The binder covers a surface of bacterial dTDP-4-dehydrorhamnose 3,5-epimerase made of β-strands and their connecting loops, where aromatic and aliphatic side chains lie beside charged ones. It is a 93-residue minibinder that meets this surface mainly through its second and third helices. All structures and effects on binding described here are computed, and none is measured.

Target sequence: MEEITPKLFKGGLAVDDRGSVSFVNDFDFSGEKIRRFYSIENHNKGFIRAWHGHKIESKYVIATKGASLVCCVKIDNWENPSKQAKVWRFVLSDKSPSILFIPEGYANGHMSLNENTQIMVFSNKTLQEGLNDDIRFESHYWDPWKVEER

Starting binder: SLIARLKEEFERAESAEERERLFQQAQQEIQQAIQELEEEAKEEMKGADEEEAKEIEEELDEQAFQLAALLLAMYFGLKNGGNMTVYNPNLLN

Backbone model:
């Protein structure tokens, strides 16, 4: 059984003369199921929005202002997920454009690394479908939010 | 079309402030357009067989993709002084 994992599409500047797609590092949105998008703005550095679990919703995430730490965890047991699960950590920044794909079956969360951050999220589910597929866990259930200096 | 109009308006903008206003406007218009496409597809699926429903969904996917791609292009245009060219996919295939 092959498992789908989060994928980071790292960016650059390019010209796409075949269509209206302008994406990061040969990222091709064509054929993707996009049903809604939204933006989340956080005013304060260190502000956390987590954890949002989705059994069938997948997401593409881009930082449009400042930088955000975006994390995701594959959920093994929706009633009592393992606290030992791998926590994927991605730093997204408007100064180094990249797009993060978070597959279905994962919980996600993010923390602002700057004042006045914004992320934009594209989803394969409508708002109503997303409301019916939102399983919440406490924001420190997995606790990747501490930045340790070395 | 909506895509053509938004592209033309964005390309004609002469200041970062106008581009930002147009980007915010486009978010609202594109959000509404995707919602309308979904509602139209849902209505068309009433009475559609399985093959017809798949074709309707594929058309919705393509149209929503075009709108989302424009929105991303406009965002990168804000960063590049109005140039909406963000990435040139690999031309060797």
């Amino acid at each position: 059984m092959e498992e789908i994992t989060p994928k980071l599409f790292k960016g650059g500047l390019a010209v796409d003369d075949r269509g209206s797609v302008s994406f990061v590092n040969d990222f091709d949105f064509s054929g993707e199921k996009i049903r809604r998008f939204y933006s989340i703005e956080n005013h304060n550095k260190g502000f956390i929005r987590a954890w949002h679990g989705h059994k069938i919703e997948s997401k593409y995430v881009i930082a449009t202002k400042g930088a955000s730490l975006v994390c995701c965890v594959k959920i093994d047991n929706w009633e009592n997920p393992s606290k030992q699960a791998k926590v994927w950590r991605f730093v997204l920044s408007d100064k180094s454009p990249s797009i993060l794909f978070i597959p279905e079956g994962y919980a996600n969360g993010h923390m602002s690394l700057n004042e006045n951050t914004q992320i934009m999220v594209f989803s394969n589910k409508t708002l109503q479908e997303g409301l019916n597929d939102d399983i919440r866990f406490e924001s420190h259930y997995w606790d990747p939010w501490k930045v340790e200096e070395r | 079309s909506l895509i053509a109009r938004l592209k033309e308006e964005f390309e004609r903008a002469e200041s970062a402030e106008e581009r930002e206003r147009l980007f915010q406007q486009a978010q609202q218009e594109i959000q509404q357009a995707i919602q309308e496409l979904e509602e139209e597809a849902k209505e068309e699926m009433k009475g559609a067989d399985e093959e017809e429903a798949k074709e309707i969904e594929e058309e919705l996917d393509e149209q929503a993709f075009q709108l989302a791609a424009l929105l991303l292009a406009m965002y990168f245009g804000l960063k590049n002084g109005g140039n909406m060219t963000v990435y040139n996919p690999n031309l060797l295939n």

Each variant carries one or more replacements in the binder and is compared with the parent sequence, meaning the best design up to that point.

Problem. What does F65L/L72Y, in the third helix, do to the complex?

Solution. The pair is predicted to destabilize it. Binder F65 packs against target F29 and S30, whereas the smaller leucine reaches only F29. At position 72, tyrosine keeps target F29 and I62 and adds F27, but loses F122. Binder A68 also parts from target F29. Poorer packing in this hydrophobic patch may be responsible, though neither replacement is isolated. The parent sequence stays.

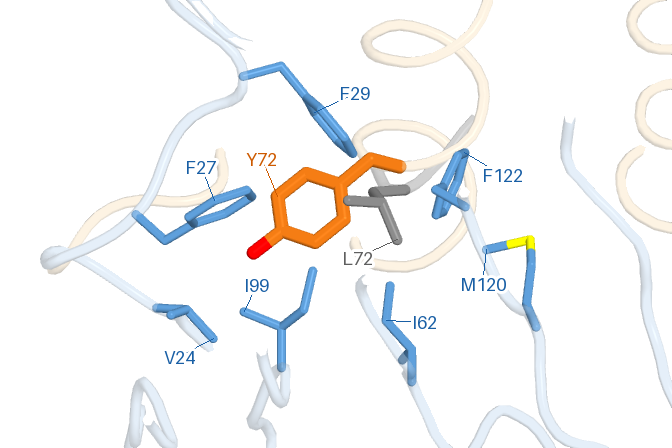
L72Y near target F27, F29, I62 and F122, with the old side chain gray, the new one orange and target residues blue. Each close-up shows one of several predicted models, with close polar atoms joined by dashes; the text counts only contacts that most of the models share.

Problem. How does K79Y, late in the third helix, affect binding?

Solution. A large destabilization is predicted, and the variant is dropped. Binder K79 hydrogen-bonds to the backbone of target D94. Tyrosine keeps such a bond, packs against target S22 and D94, and bonds to S20 through its own backbone, while binder I34 loses touch with target R35. These contacts do not explain so large a setback, although a rigid ring may be harder to accommodate here than a flexible chain.

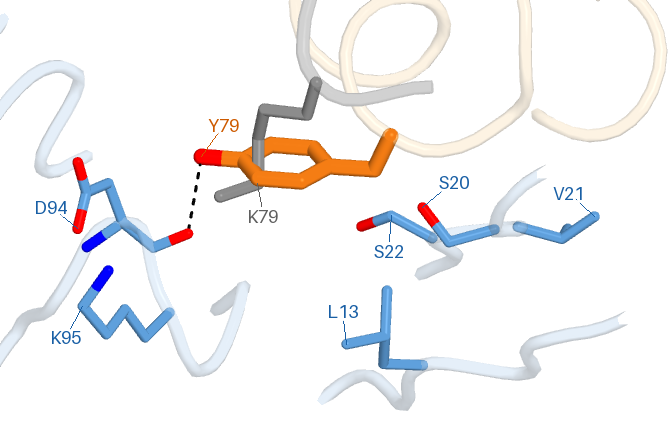
K79Y beside target S20, S22 and D94.

Problem. What follows from T85N, in the loop after the third helix?

Solution. Predicted stability is essentially unchanged. Neither threonine nor asparagine makes a lasting contact with the target, so this exchange of small polar side chains probably has little to act on. T85 is retained.

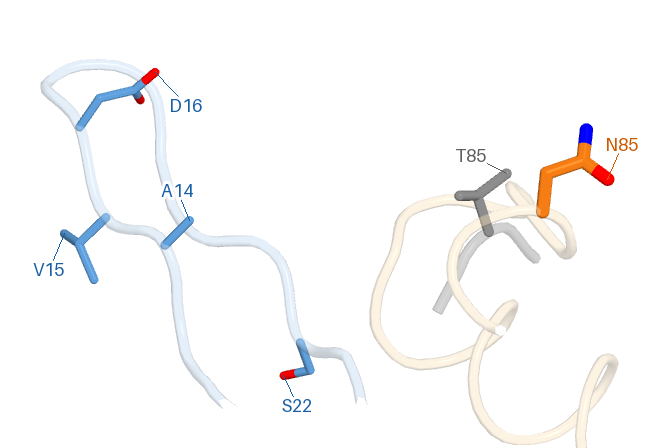
T85N with target A14, V15, D16 and S22.

Problem. What happens with Q31F/A69M, which alters both contacting helices?

Solution. This variant is predicted to destabilize the complex severely, and it cannot be placed on the target reliably. In the parent sequence, binder Q31 packs against target F37 and hydrogen-bonds to its backbone, while binder A69 has no persistent contact. Phenylalanine cannot supply that side-chain bond, and both replacements add bulk, but the blame cannot be divided. Neither is kept.

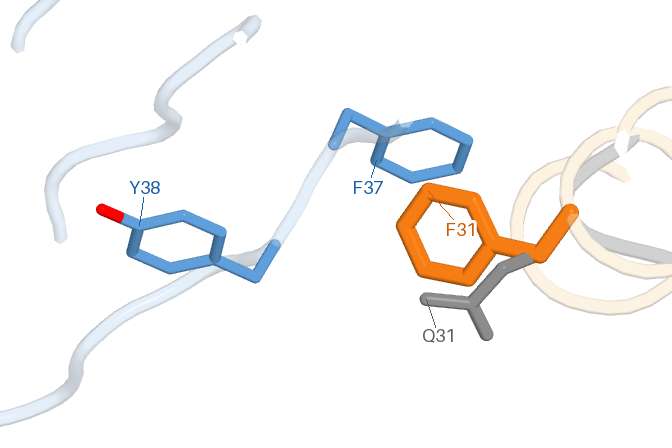
Q31F near target F37 and Y38, with the variant superimposed on the earlier design's pose.

Problem. How does the third helix respond to L71Y/L72M?

Solution. The complex is predicted to be less stable, so both leucines remain. Binder L71 touches target F37, M120 and F122, and tyrosine loses F122. Methionine at 72 keeps the leucine's partners and adds target F27 and I99. Farther along, binder F76 leaves target P97 and binder K79 loses its bond to target D94. The larger pair may disturb how the helix sits, though either replacement could be the cause.

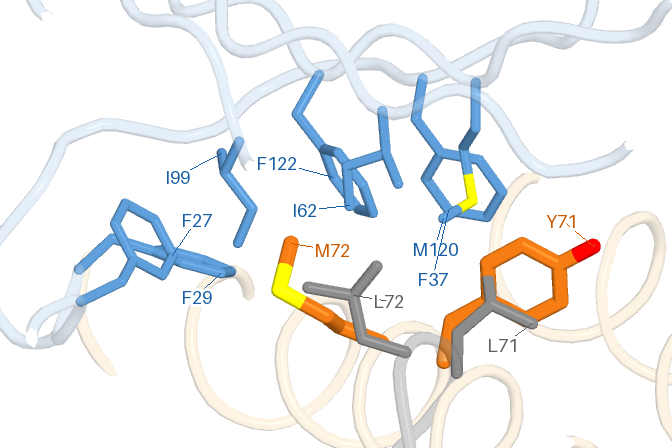
L71Y/L72M among target F27, F29, F37, I62, I99, M120 and F122.

Problem. What is the effect of I34P, within the binder's second helix?

Solution. Proline is predicted to destabilize the complex and is not adopted. Binder I34 rests on target R35 and F37, but proline touches only F37. Binder Q27 and Q31 also lose their hold on target F37, including the backbone hydrogen bond, despite new contacts elsewhere. Proline lacks the amide hydrogen that a helix needs, so local distortion is a plausible explanation.

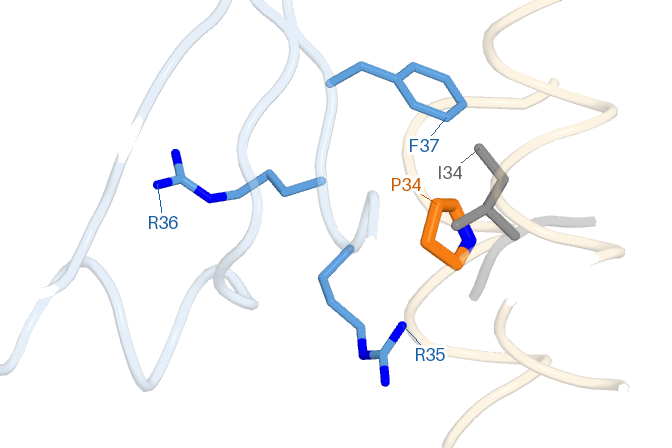
I34P next to target R35, R36 and F37.

Problem. What does Y75K do in the third helix?

Solution. The prediction is a sharp loss of stability, with no dependable binding arrangement. Binder Y75 packs against target I62 and T64. Lysine trades its broad ring for a narrow, charged chain, which probably suits this largely nonpolar spot poorly. Y75 stays.

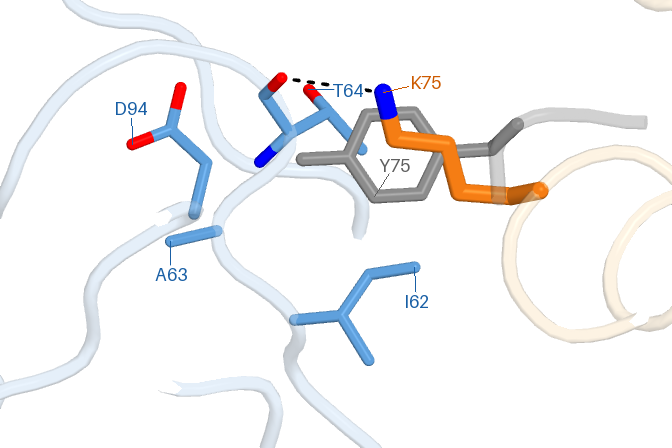
Y75K with target I62, A63, T64 and D94.

Problem. How does A64M, midway along the third helix, change the fit?

Solution. Methionine is predicted to stabilize the complex, and this variant becomes the parent sequence. Binder A64 only grazes target I34, whereas the longer side chain packs against it, apparently filling spare room with nonpolar surface. The binder also shifts: its Q27 reaches target M120, and its own I34 leaves target R35. Some of the benefit may come from that adjustment.

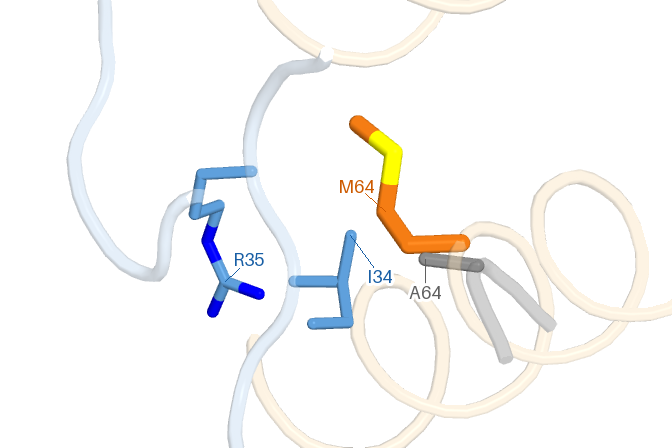
A64M beside target I34 and R35.

Problem. What comes of E38N, in the second helix?

Solution. A more stable complex is predicted, and N38 joins M64 in the parent sequence. Binder E38 forms a salt bridge with target R35, while asparagine hydrogen-bonds to that residue's backbone. Binder Y87 also gains contact with target F23. Since binder E57 and D61 pair with R35 in the starting design, another acid may be worth less here than a short, neutral partner for the backbone.

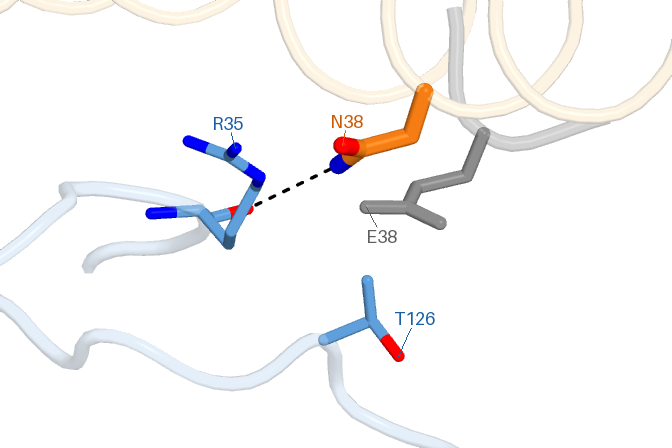
E38N near target R35 and T126.

Problem. How does A69S/N88T, spanning the third helix and the following loop, fare?

Solution. Together, the replacements are predicted to stabilize the complex, and both are carried forward. Serine brushes target F29, where alanine has no regular contact, and threonine gives up the packing of binder N88 on target V24. Around it, binder V86 gains target V21, binder Y87 trades target F23 for F27, and the backbone of binder N90 bonds to target D28. The gain may come from this resettled loop, but neither replacement can be credited alone.

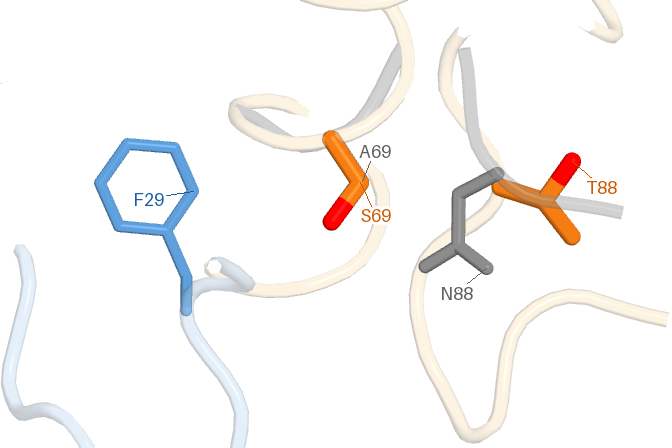
A69S/N88T with target F29, the old binder superimposed on the new pose.

Problem. What does N80A do, just past the third helix?

Solution. It is predicted to destabilize the complex, so N80 is kept. The asparagine packs against target V21 and S22 and hydrogen-bonds to the S22 backbone, whereas alanine retains only V21. Binder Y75 gains a bond to the backbone of target A63, but binder F76 loses target I62 and binder N90 loses its backbone bond to target D28. The N80 amide probably helps anchor the loop.

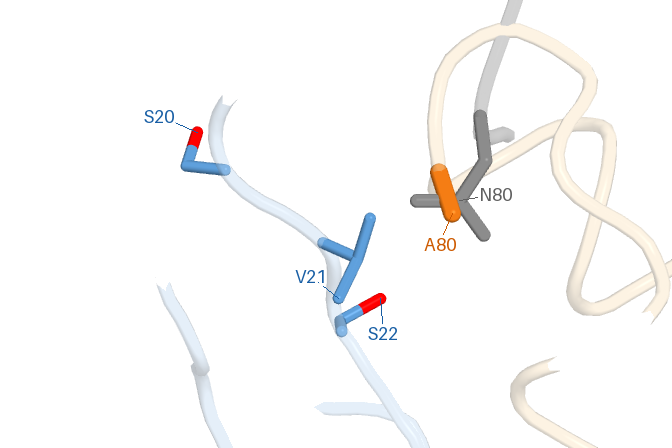
N80A alongside target S20, V21 and S22.

Problem. What is the result of Q31L, in the second helix?

Solution. Predicted stability falls, and glutamine remains. Leucine still packs against target F37 but cannot hydrogen-bond to its backbone. Binder I30 and I34 also lose F37, and binder N38 leaves target T126, while binder F23 and Q24 find new contacts. The glutamine bond appears to position the helix, which would also fit the Q31F/A69M result.

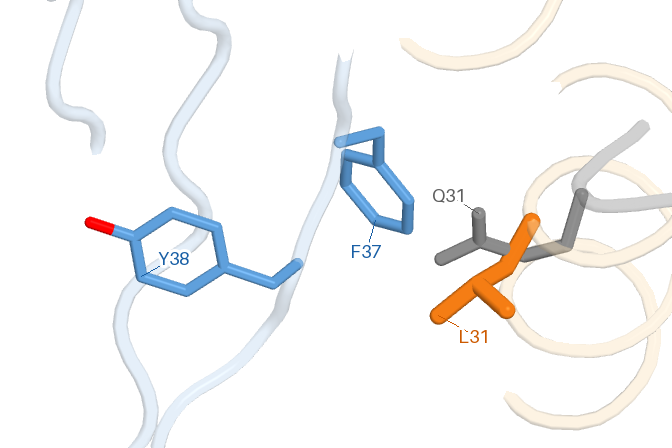
Q31L by target F37 and Y38.

Problem. How does K79M affect the end of the third helix?

Solution. It is predicted to leave stability about the same, and the parent sequence stands. In this background binder K79 packs against target S22, and methionine only skims target S22 and D94. The charge seems dispensable. Taken with K79Y, tested on an earlier parent, this suggests that a flexible chain fits better than a ring.

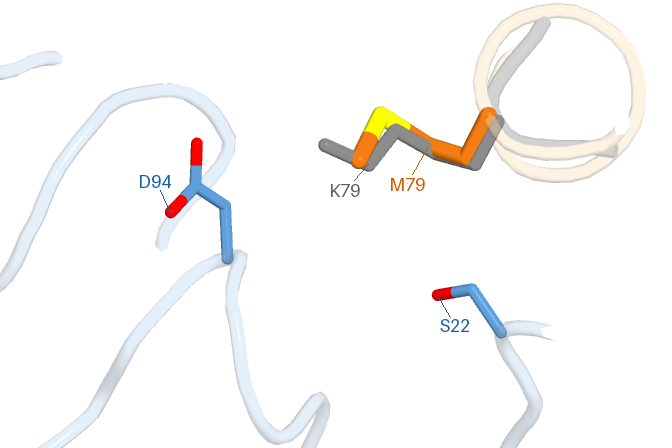
K79M near target S22 and D94.

Problem. What does L91Q, in the binder's terminal loop, contribute?

Solution. No appreciable change in stability is predicted. Binder L91 has no sustained target contact, while glutamine hydrogen-bonds to target S30. A bond at the edge of an interface may do little more than replace one to water. L91 is left in place.

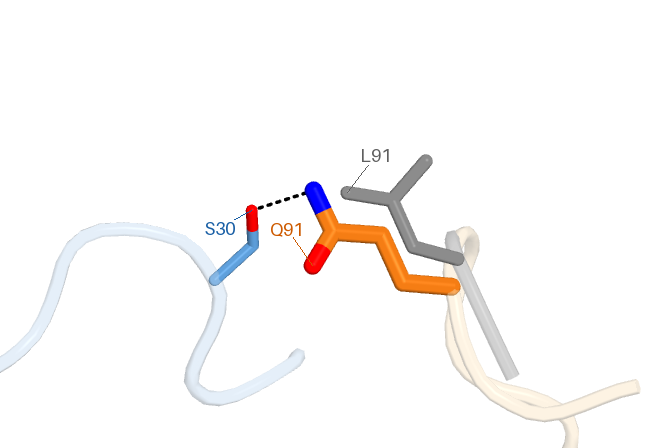
L91Q beside target S30.

Problem. How does the complex respond to L60F, in the third helix?

Solution. Destabilization is predicted, and the replacement is discarded. Both side chains pack against target R35. With phenylalanine, binder N38 loses target T126 and binder L71 loses target M120, although other contacts appear, including a salt bridge from binder D61 to target K33. The larger ring may nudge the helices out of their better fit.

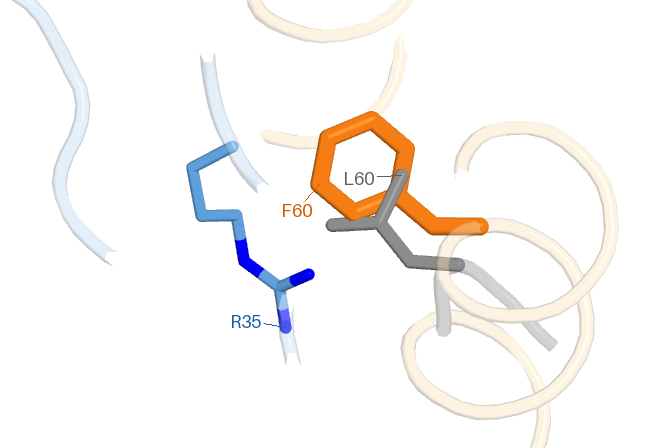
L60F against target R35.

Problem. What does F65Y do in the third helix?

Solution. The variant is predicted to be about as stable as the parent sequence, which keeps F65. Tyrosine preserves the packing on target F29 and S30, and adds both packing and a hydrogen bond with target D28. Retaining the ring probably preserves the useful interaction, while the hydroxyl brings no evident benefit.

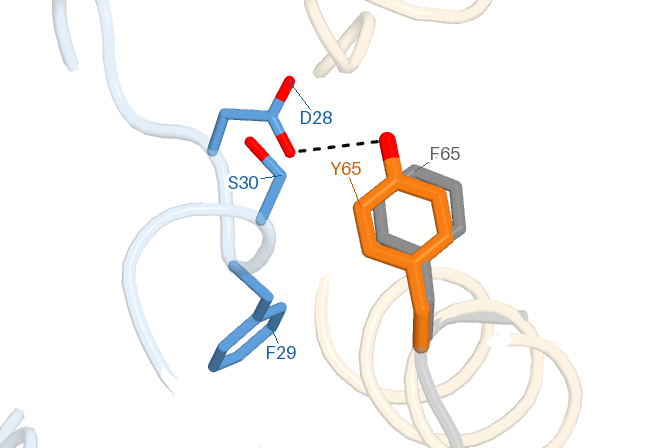
F65Y with target D28, F29 and S30.

The best design overall carries E38N/A64M/A69S/N88T. Its interface is modelled with confidence, and it is predicted to form a far more stable complex than the starting binder.

Final binder: SLIARLKEEFERAESAEERERLFQQAQQEIQQAIQELNEEAKEEMKGADEEEAKEIEEELDEQMFQLASLLLAMYFGLKNGGNMTVYTPNLLN

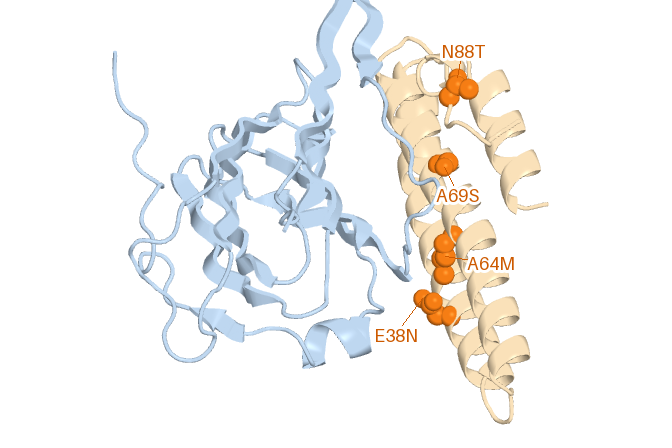
The whole final complex, with the target pale blue, the binder pale orange and side chains that differ from the start as orange spheres.

For this target, the predictions favor a hydrophobic face on the third helix. Binder A68, L71 and L72 cover the patch around target F29, F37, M120 and F122. Methionine at 64 reaches target I34, leucine at 60 rests on target R35, and aromatic rings at 65, 75 and 76 meet target F29, I62 and their neighbors. On the second helix, binder Q27, I30, Q31 and I34 gather around target F37.

The predictions also favor amide side chains that bond to the target's backbone: binder Q31 to F37, N38 to R35 and N80 to S22. The acids at binder 57 and 61 pair with target R35, and the terminal loop lies along target V21 to D28, though these contacts are not tested directly.

They argue against proline at binder 34, lysine at 75, a ring at 60 or 79, and nonpolar replacements at 31 or 80. The paired replacements involving L72 also fare worse. Extra contacts alone, as with L91Q and F65Y, do not ensure a gain in predicted stability.